Engineer: The target is a PqqD family protein from Desulfobacter: MDPDTVYAPSEKIISRDILGEIVIVPIESGLADFSDAMFSFNDTGALAWKCIEQKKTIRQICTAIAEEYDSSMGQIEQGVKKLLTELLEKKIIVEWTS

The starting minibinder is: NKSKKKIKRALMLFWAIVLNANISDEEVRKLADDFLEYLSKFIEDEEEIKELKKYVEKIVKQYEKDRKDEEKLEELFEELYKFLMQ

Predicted starting complex, target first:
């Protein structure tokens, strides 16, 4: 992943903050299956998601996490790339070309 | 407690879909029925299930009456949350 690439939320999902947690719901997939694990974020994932909503680059996401957590930049980059890969596979985010 | 976590997550999903206000009255009724069915796996007390149904019915009726009144729907969901997490 290029660190200057921007990802954004898919137009085919909604997200809402319910009870202090981010809930992601697919708009076109019909009603939810309550027995499925809801997609949820840990604290660093939630911070990354807020950056994604703001159309920040991968570099900016990593910088924001580094300001809040005492992890090496290498570990942060690896974690962010893994998270973004998962979100892309689930079609929760798309590459943004403004 | 894993059951409380599952109940809370199911509630949050139900809440988000209802507030999005893009499904039909028939679809919200089906969603509510599916929510109740799922929660009945974790709630054995018949009186608690009876009360749960009353809270959910209030939400569905409010959606049918005015699905765009987010403030009222949030009040009803907060009441349901308090009931489930006592």
């Amino acid at each position: 992943m290029d660190p200057d690439t921007v990802y954004a939320p898919s137009e085919k999902i909604i997200s809402r903050d319910i009870l202090g947690e981010i809930v992601i719901v697919p708009i076109e997939s019909g009603l939810a299956d309550f027995s499925d694990a809801m997609f949820s974020f840990n604290d660093t994932g939630a911070l990354a998601w807020k950056c994604i909503e703001q159309k920040k680059t991968i570099r900016q996401i990593c910088t924001a996490i580094a300001e809040e957590y005492d992890s090496s930049m290498g570990q942060i980059e690896q974690g962010v790339k893994k998270l973004l890969t998962e979100l892309l596979e689930k079609k929760i985010i798309v590459e943004w070309t403004s | 407690n894993k059951s409380k976590k599952k109940i809370k997550r199911a509630l949050m999903l139900f809440w988000a879909i209802v507030l999005n206000a893009n499904i039909s009255d028939e679809e919200v009724r089906k969603l509510a029925d599916d929510f109740l069915e799922y929660l009945s796996k974790f709630i054995e007390d018949e009186e608690e299930i009876k009360e749960l149904k009353k809270y959910v019915e209030k939400i569905v009726k409010q959606y049918e009456k005015d699905r765009k009144d987010e403030e009222k729907l949030e009040e009803l969901f907060e009441e349901l949350y308090k009931f489930l997490m006592q």

How does it sit?

Analyst: All structures and outcomes here are computed, so read every effect on binding as a prediction. The binder's first helix lies across the target's strands, with M12 and A16 against target I18 and V23. Its first and second helices surround F34 on a target loop.

Engineer: What does K8R/L13Q/I17Y/N20D do?

Analyst: It is computed to be favorable and becomes the incumbent. Binder Y17 keeps isoleucine's contact with target V25, reaches A32 and hydrogen-bonds to the P26 backbone. Binder Q13 extends from target F34 to V25 and M38. Binder D20 adds a salt bridge to target R16, while R8 preserves the one to target E21. Any of these mutations may contribute.

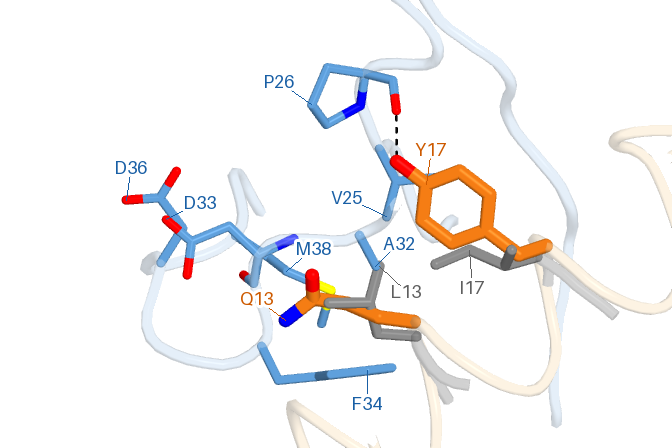
L13Q and I17Y near target V25, P26, F34 and M38, with old side chains gray, new ones orange and target residues blue. These views use one predicted model apiece and draw its polar contacts as dashes; the discussion ignores those that don't recur across predictions.

Engineer: And Q13M/W15V/L31I?

Analyst: That underperforms badly in silico. Binder M13 trades target M38 for A37, and the small V15 holds target I18 but loses L19. Binder M12 and A16 also leave target V23, suggesting looser packing along the helix.

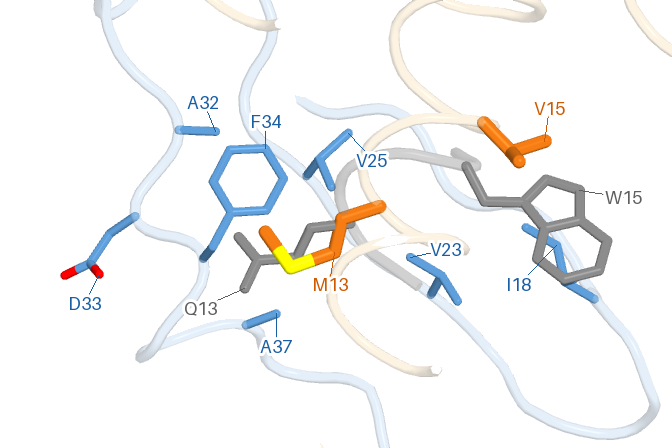
Q13M and W15V with target I18, V25, F34 and A37.

Engineer: How about W15E/Y17H/A21T?

Analyst: By the model, it is far less likely to bind. No reliable pose emerges, so the cause is uncertain, though binder E15 would put a charge where tryptophan covers the target's nonpolar I18 and L19.

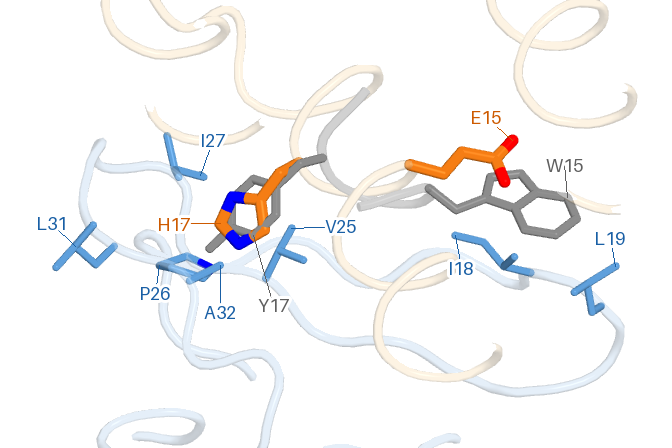
Y17H and W15E with target I18, L19, V25 and P26.

Engineer: What about Q13F/F14W/L19I/A21Q?

Analyst: This trial is computed to be unfavorable. Binder F13 gains target P26 and A37 but loses M38, and W14 gives up phenylalanine's contact with target F34. Target R16 scarcely meets binder I19 and loses its salt bridges to binder E70 and E74.

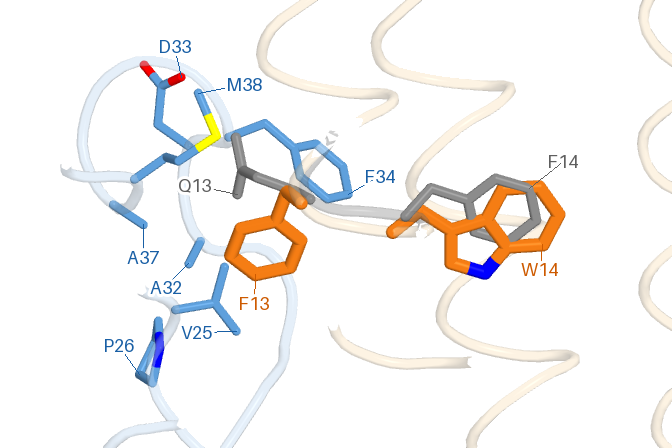
Q13F and F14W beside target V25, P26, F34 and A37.

Engineer: And A16F/Y38I/E74A?

Analyst: It is predicted to destabilize the complex greatly, and the binder cannot be placed with confidence. Phenylalanine may not fit where binder A16 meets target V23. The other mutations remove a ring that rests on target F34 and an acid paired with target R16.

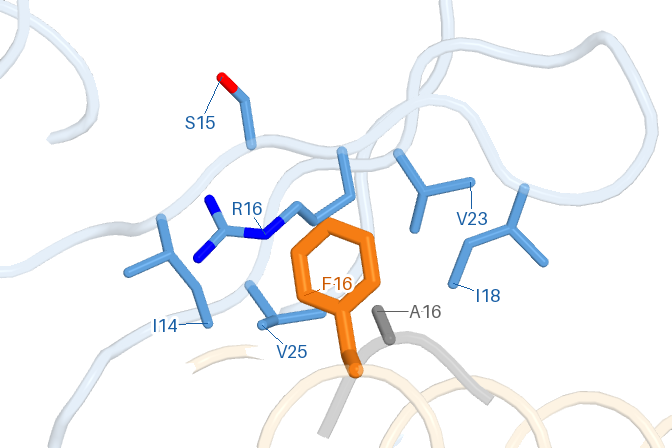
A16F among target I18, V23 and V25.

Engineer: What comes of R9E/L19R/L31I?

Analyst: It outperforms the incumbent in silico, and all three mutations carry forward. Binder R19 still lies against target R16, but adds I18 and a hydrogen bond to the D17 backbone, plausibly offsetting the loss of binder E70's and E74's salt bridges. Binder E9 and I31 retain their predecessors' contacts with target M38 and F34, respectively.

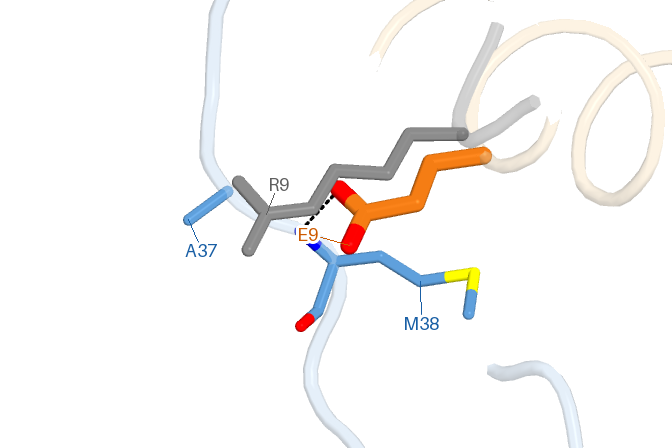
R9E beside target A37 and M38.

Engineer: How does A16G/Y17F/I31V fare?

Analyst: It is computed to be strongly unfavorable. Binder G16 loses target I18 and V23, and glycine tends to weaken helices. Binder F17 lacks tyrosine's hydroxyl and loses the hydrogen bond to target P26, while V31 still meets target F34.

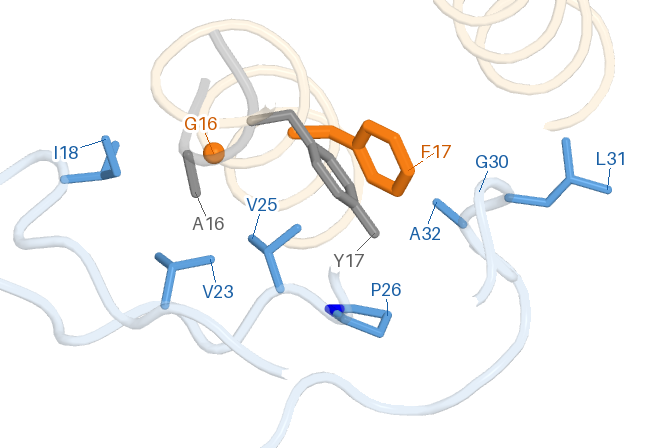
Y17F and A16G with target I18, V23, V25 and P26.

Engineer: And A10F/F14L/I31T?

Analyst: Binding becomes much less likely, by the model, with no dependable pose to inspect. All three binder positions touch target F34 in the incumbent, so changing their size and polarity may spoil its pocket.

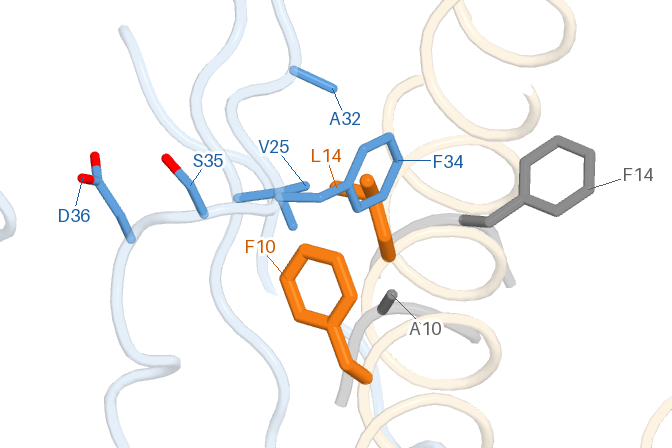
A10F and F14L, laid onto the earlier design's pose, near target F34 and S35.

Engineer: What does E9V/Y17F/R19D do?

Analyst: It underperforms in silico. Binder D19 forms a salt bridge with target R16, but binder D20 loses its own. The hydrogen bonds to the target backbone at D17 and P26 also disappear, which may matter more than matching charges. Binder V9 stays on target M38.

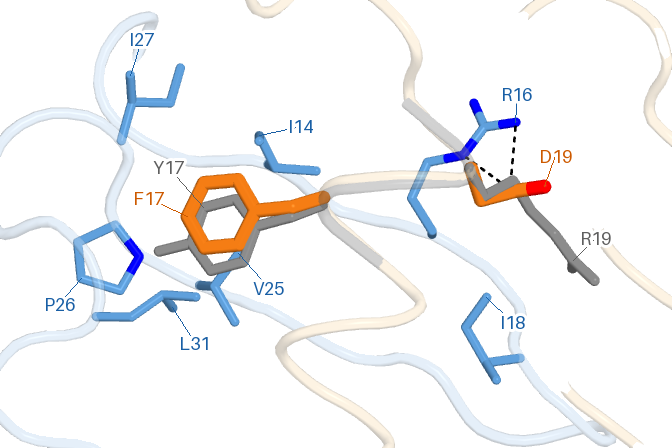
Y17F and R19D with target R16, I18, V25 and P26.

Engineer: How about Q13W/D20E/E27H?

Analyst: The prediction is a greatly destabilized complex. Binder W13 reaches target P26 and D33 but leaves M38, and Y17 loses target I14. Binder E20 keeps the salt bridge to target R16 without packing against it. The larger side chains may shift the helix.

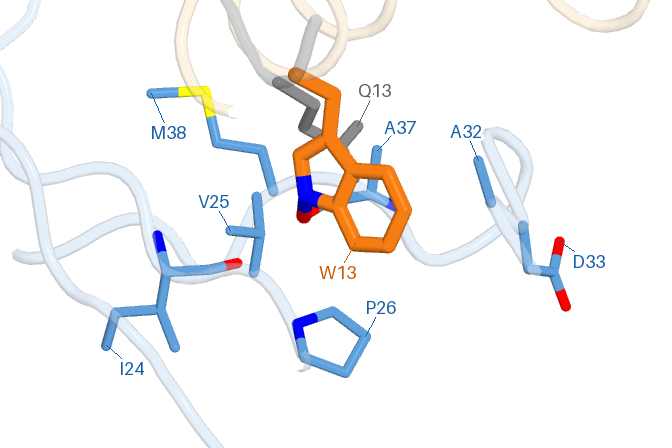
Q13W near target V25, P26, D33 and M38.

Engineer: And A16F/K30L/D34M?

Analyst: It underperforms severely in silico and yields no trustworthy pose. Both trials containing A16F end this way, suggesting crowding against the target's strands, although neither isolates that mutation.

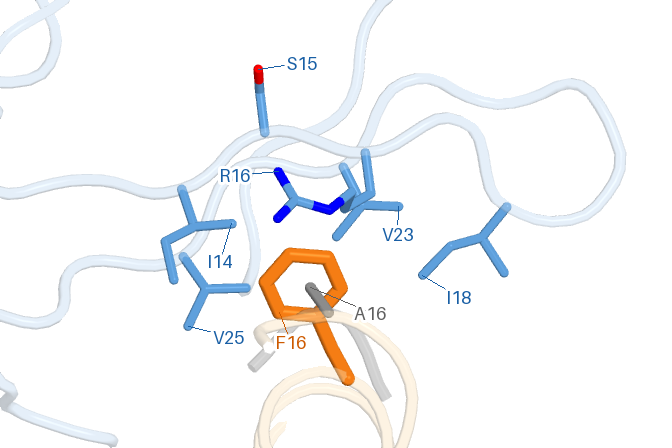
A16F with target R16, I18, V23 and V25.

Engineer: What about K2Y/L11W/N22R?

Analyst: This is predicted to stabilize the complex and becomes the incumbent. None of the replaced residues has a steady target contact. Binder W11 now covers target I18 and L19, though W15 releases the latter. Binder R22 only grazes target I13, I14 and I27, and Y2 stays unengaged. Added nonpolar burial is a plausible explanation.

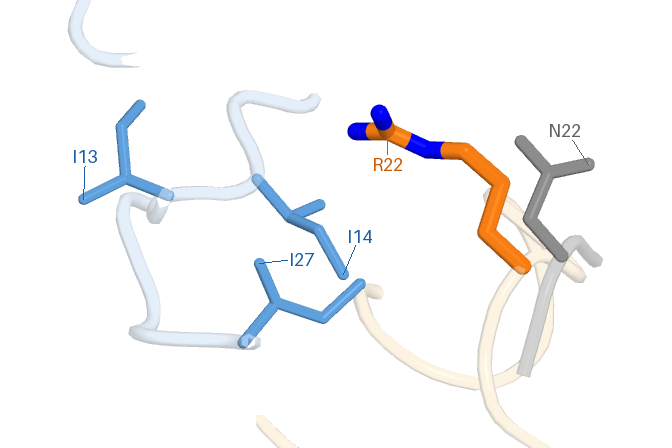
N22R near target I13, I14 and I27.

Engineer: How does E9R/Q13K/Y17L/I23F compare?

Analyst: By the model, it is far less likely to bind. Binder K13 gains hydrogen bonds to the backbone of target D33 and D36. However, binder L17 keeps only target V25, surrendering tyrosine's broad packing and its hydrogen bonds to target P26 and A32, perhaps the greater loss.

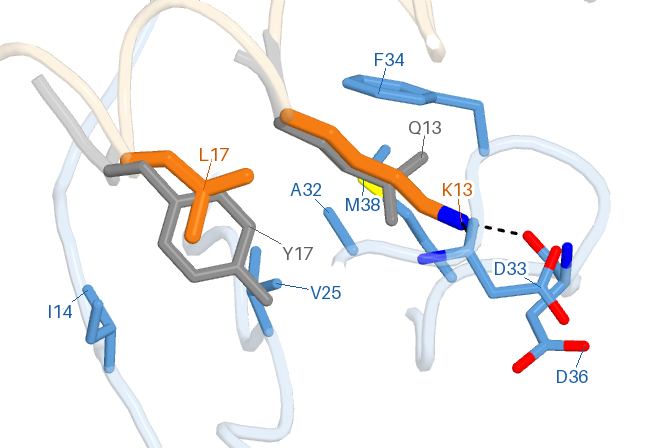
Q13K and Y17L with target V25, A32, D33 and D36.

Engineer: And E9H/Y17F/D20G/I31L?

Analyst: That is computed to be highly unfavorable. Binder F17 still meets target V25, P26 and A32, but without hydrogen bonds. Binder G20 cannot form the salt bridge to target R16, and the I31L change loses target L31. The missing polar anchors probably contribute.

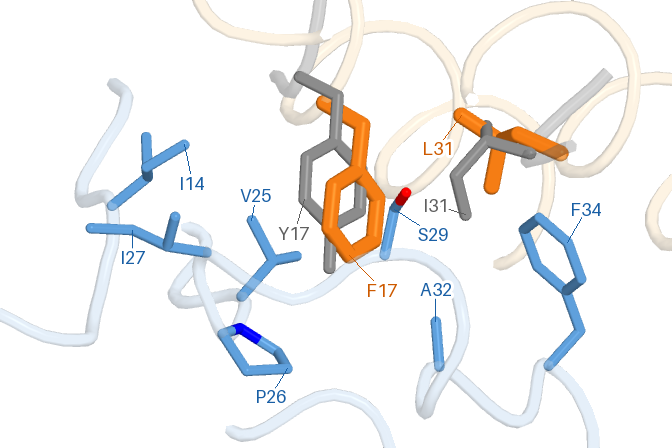
Y17F and I31L near target V25, P26, A32 and F34.

Engineer: What happens with M12L/A21P/D34K?

Analyst: It is predicted to destabilize the complex. The binder's flexible M12 spans target I18, L19, E21, V23 and M38, whereas branched leucine reaches only I18. A new hydrogen bond from binder K34 to the target G30 backbone apparently fails to compensate.

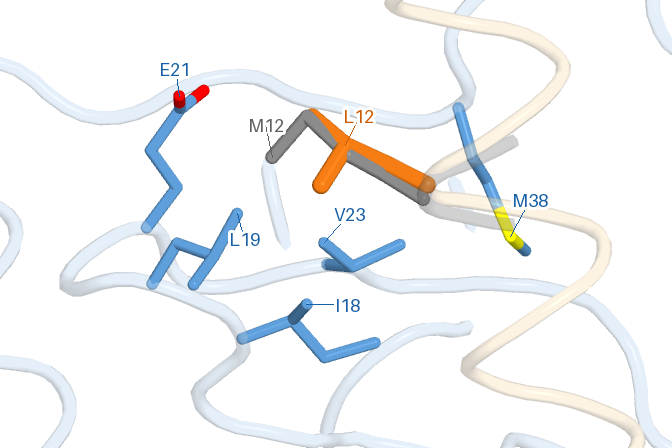
M12L among target I18, L19, E21, V23 and M38.

Engineer: And W15V/R19M/E51K/E64I?

Analyst: It underperforms the incumbent in silico. Binder M19 removes a like charge near target R16 but forfeits the hydrogen bond to target D17, and binder D20 loses its salt bridge. Binder V15 retains target I18, while positions 51 and 64 on the binder make no lasting contact before or after.

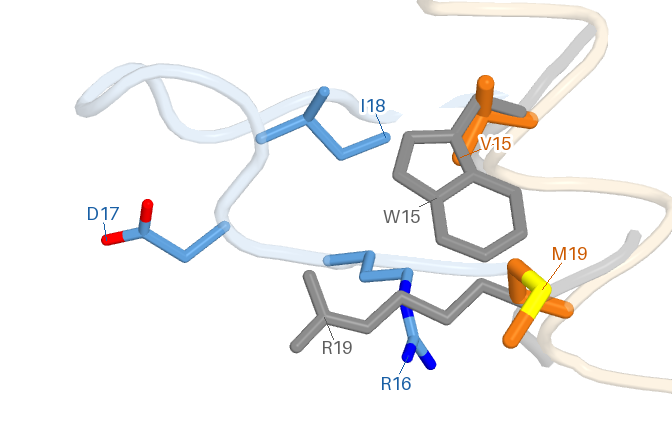
R19M and W15V beside target R16, D17 and I18.

Engineer: Which design is best overall?

Analyst: The one combining K8R/L13Q/I17Y/N20D, R9E/L19R/L31I and K2Y/L11W/N22R. It far outperforms the start in silico, with a confidently predicted interface: NYSKKKIREAWMQFWAYVRDARISDEEVRKIADDFLEYLSKFIEDEEEIKELKKYVEKIVKQYEKDRKDEEKLEELFEELYKFLMQ

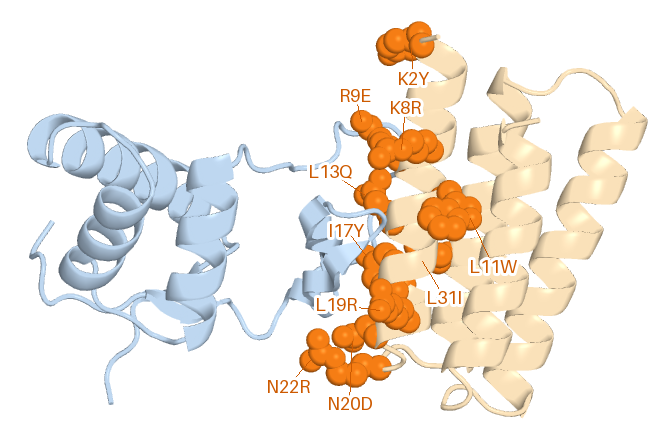
The final complex, with the target pale blue, the binder pale orange and side chains that differ from the start as orange spheres.

Engineer: So what does this target want from a binder?

Analyst: The mutations come in groups, so individual preferences are inferences. The predictions favor a helix that covers the target's nonpolar strands and adds polar anchors. On the binder, that means flexible methionine at 12, tryptophans at 11 and 15 around target I18, glutamine at 13 and a small alanine at 16. The anchors are binder Y17 and R19, which hydrogen-bond to the target backbone, and D20 and R8, which pair with target R16 and E21. Binder A10, I31, D34, F35 and Y38 enclose target F34.

The predictions disfavor combinations that replace binder Y17, put phenylalanine or glycine at 16, place an aromatic ring at 13, shrink W15 or substantially reshape the pocket around target F34.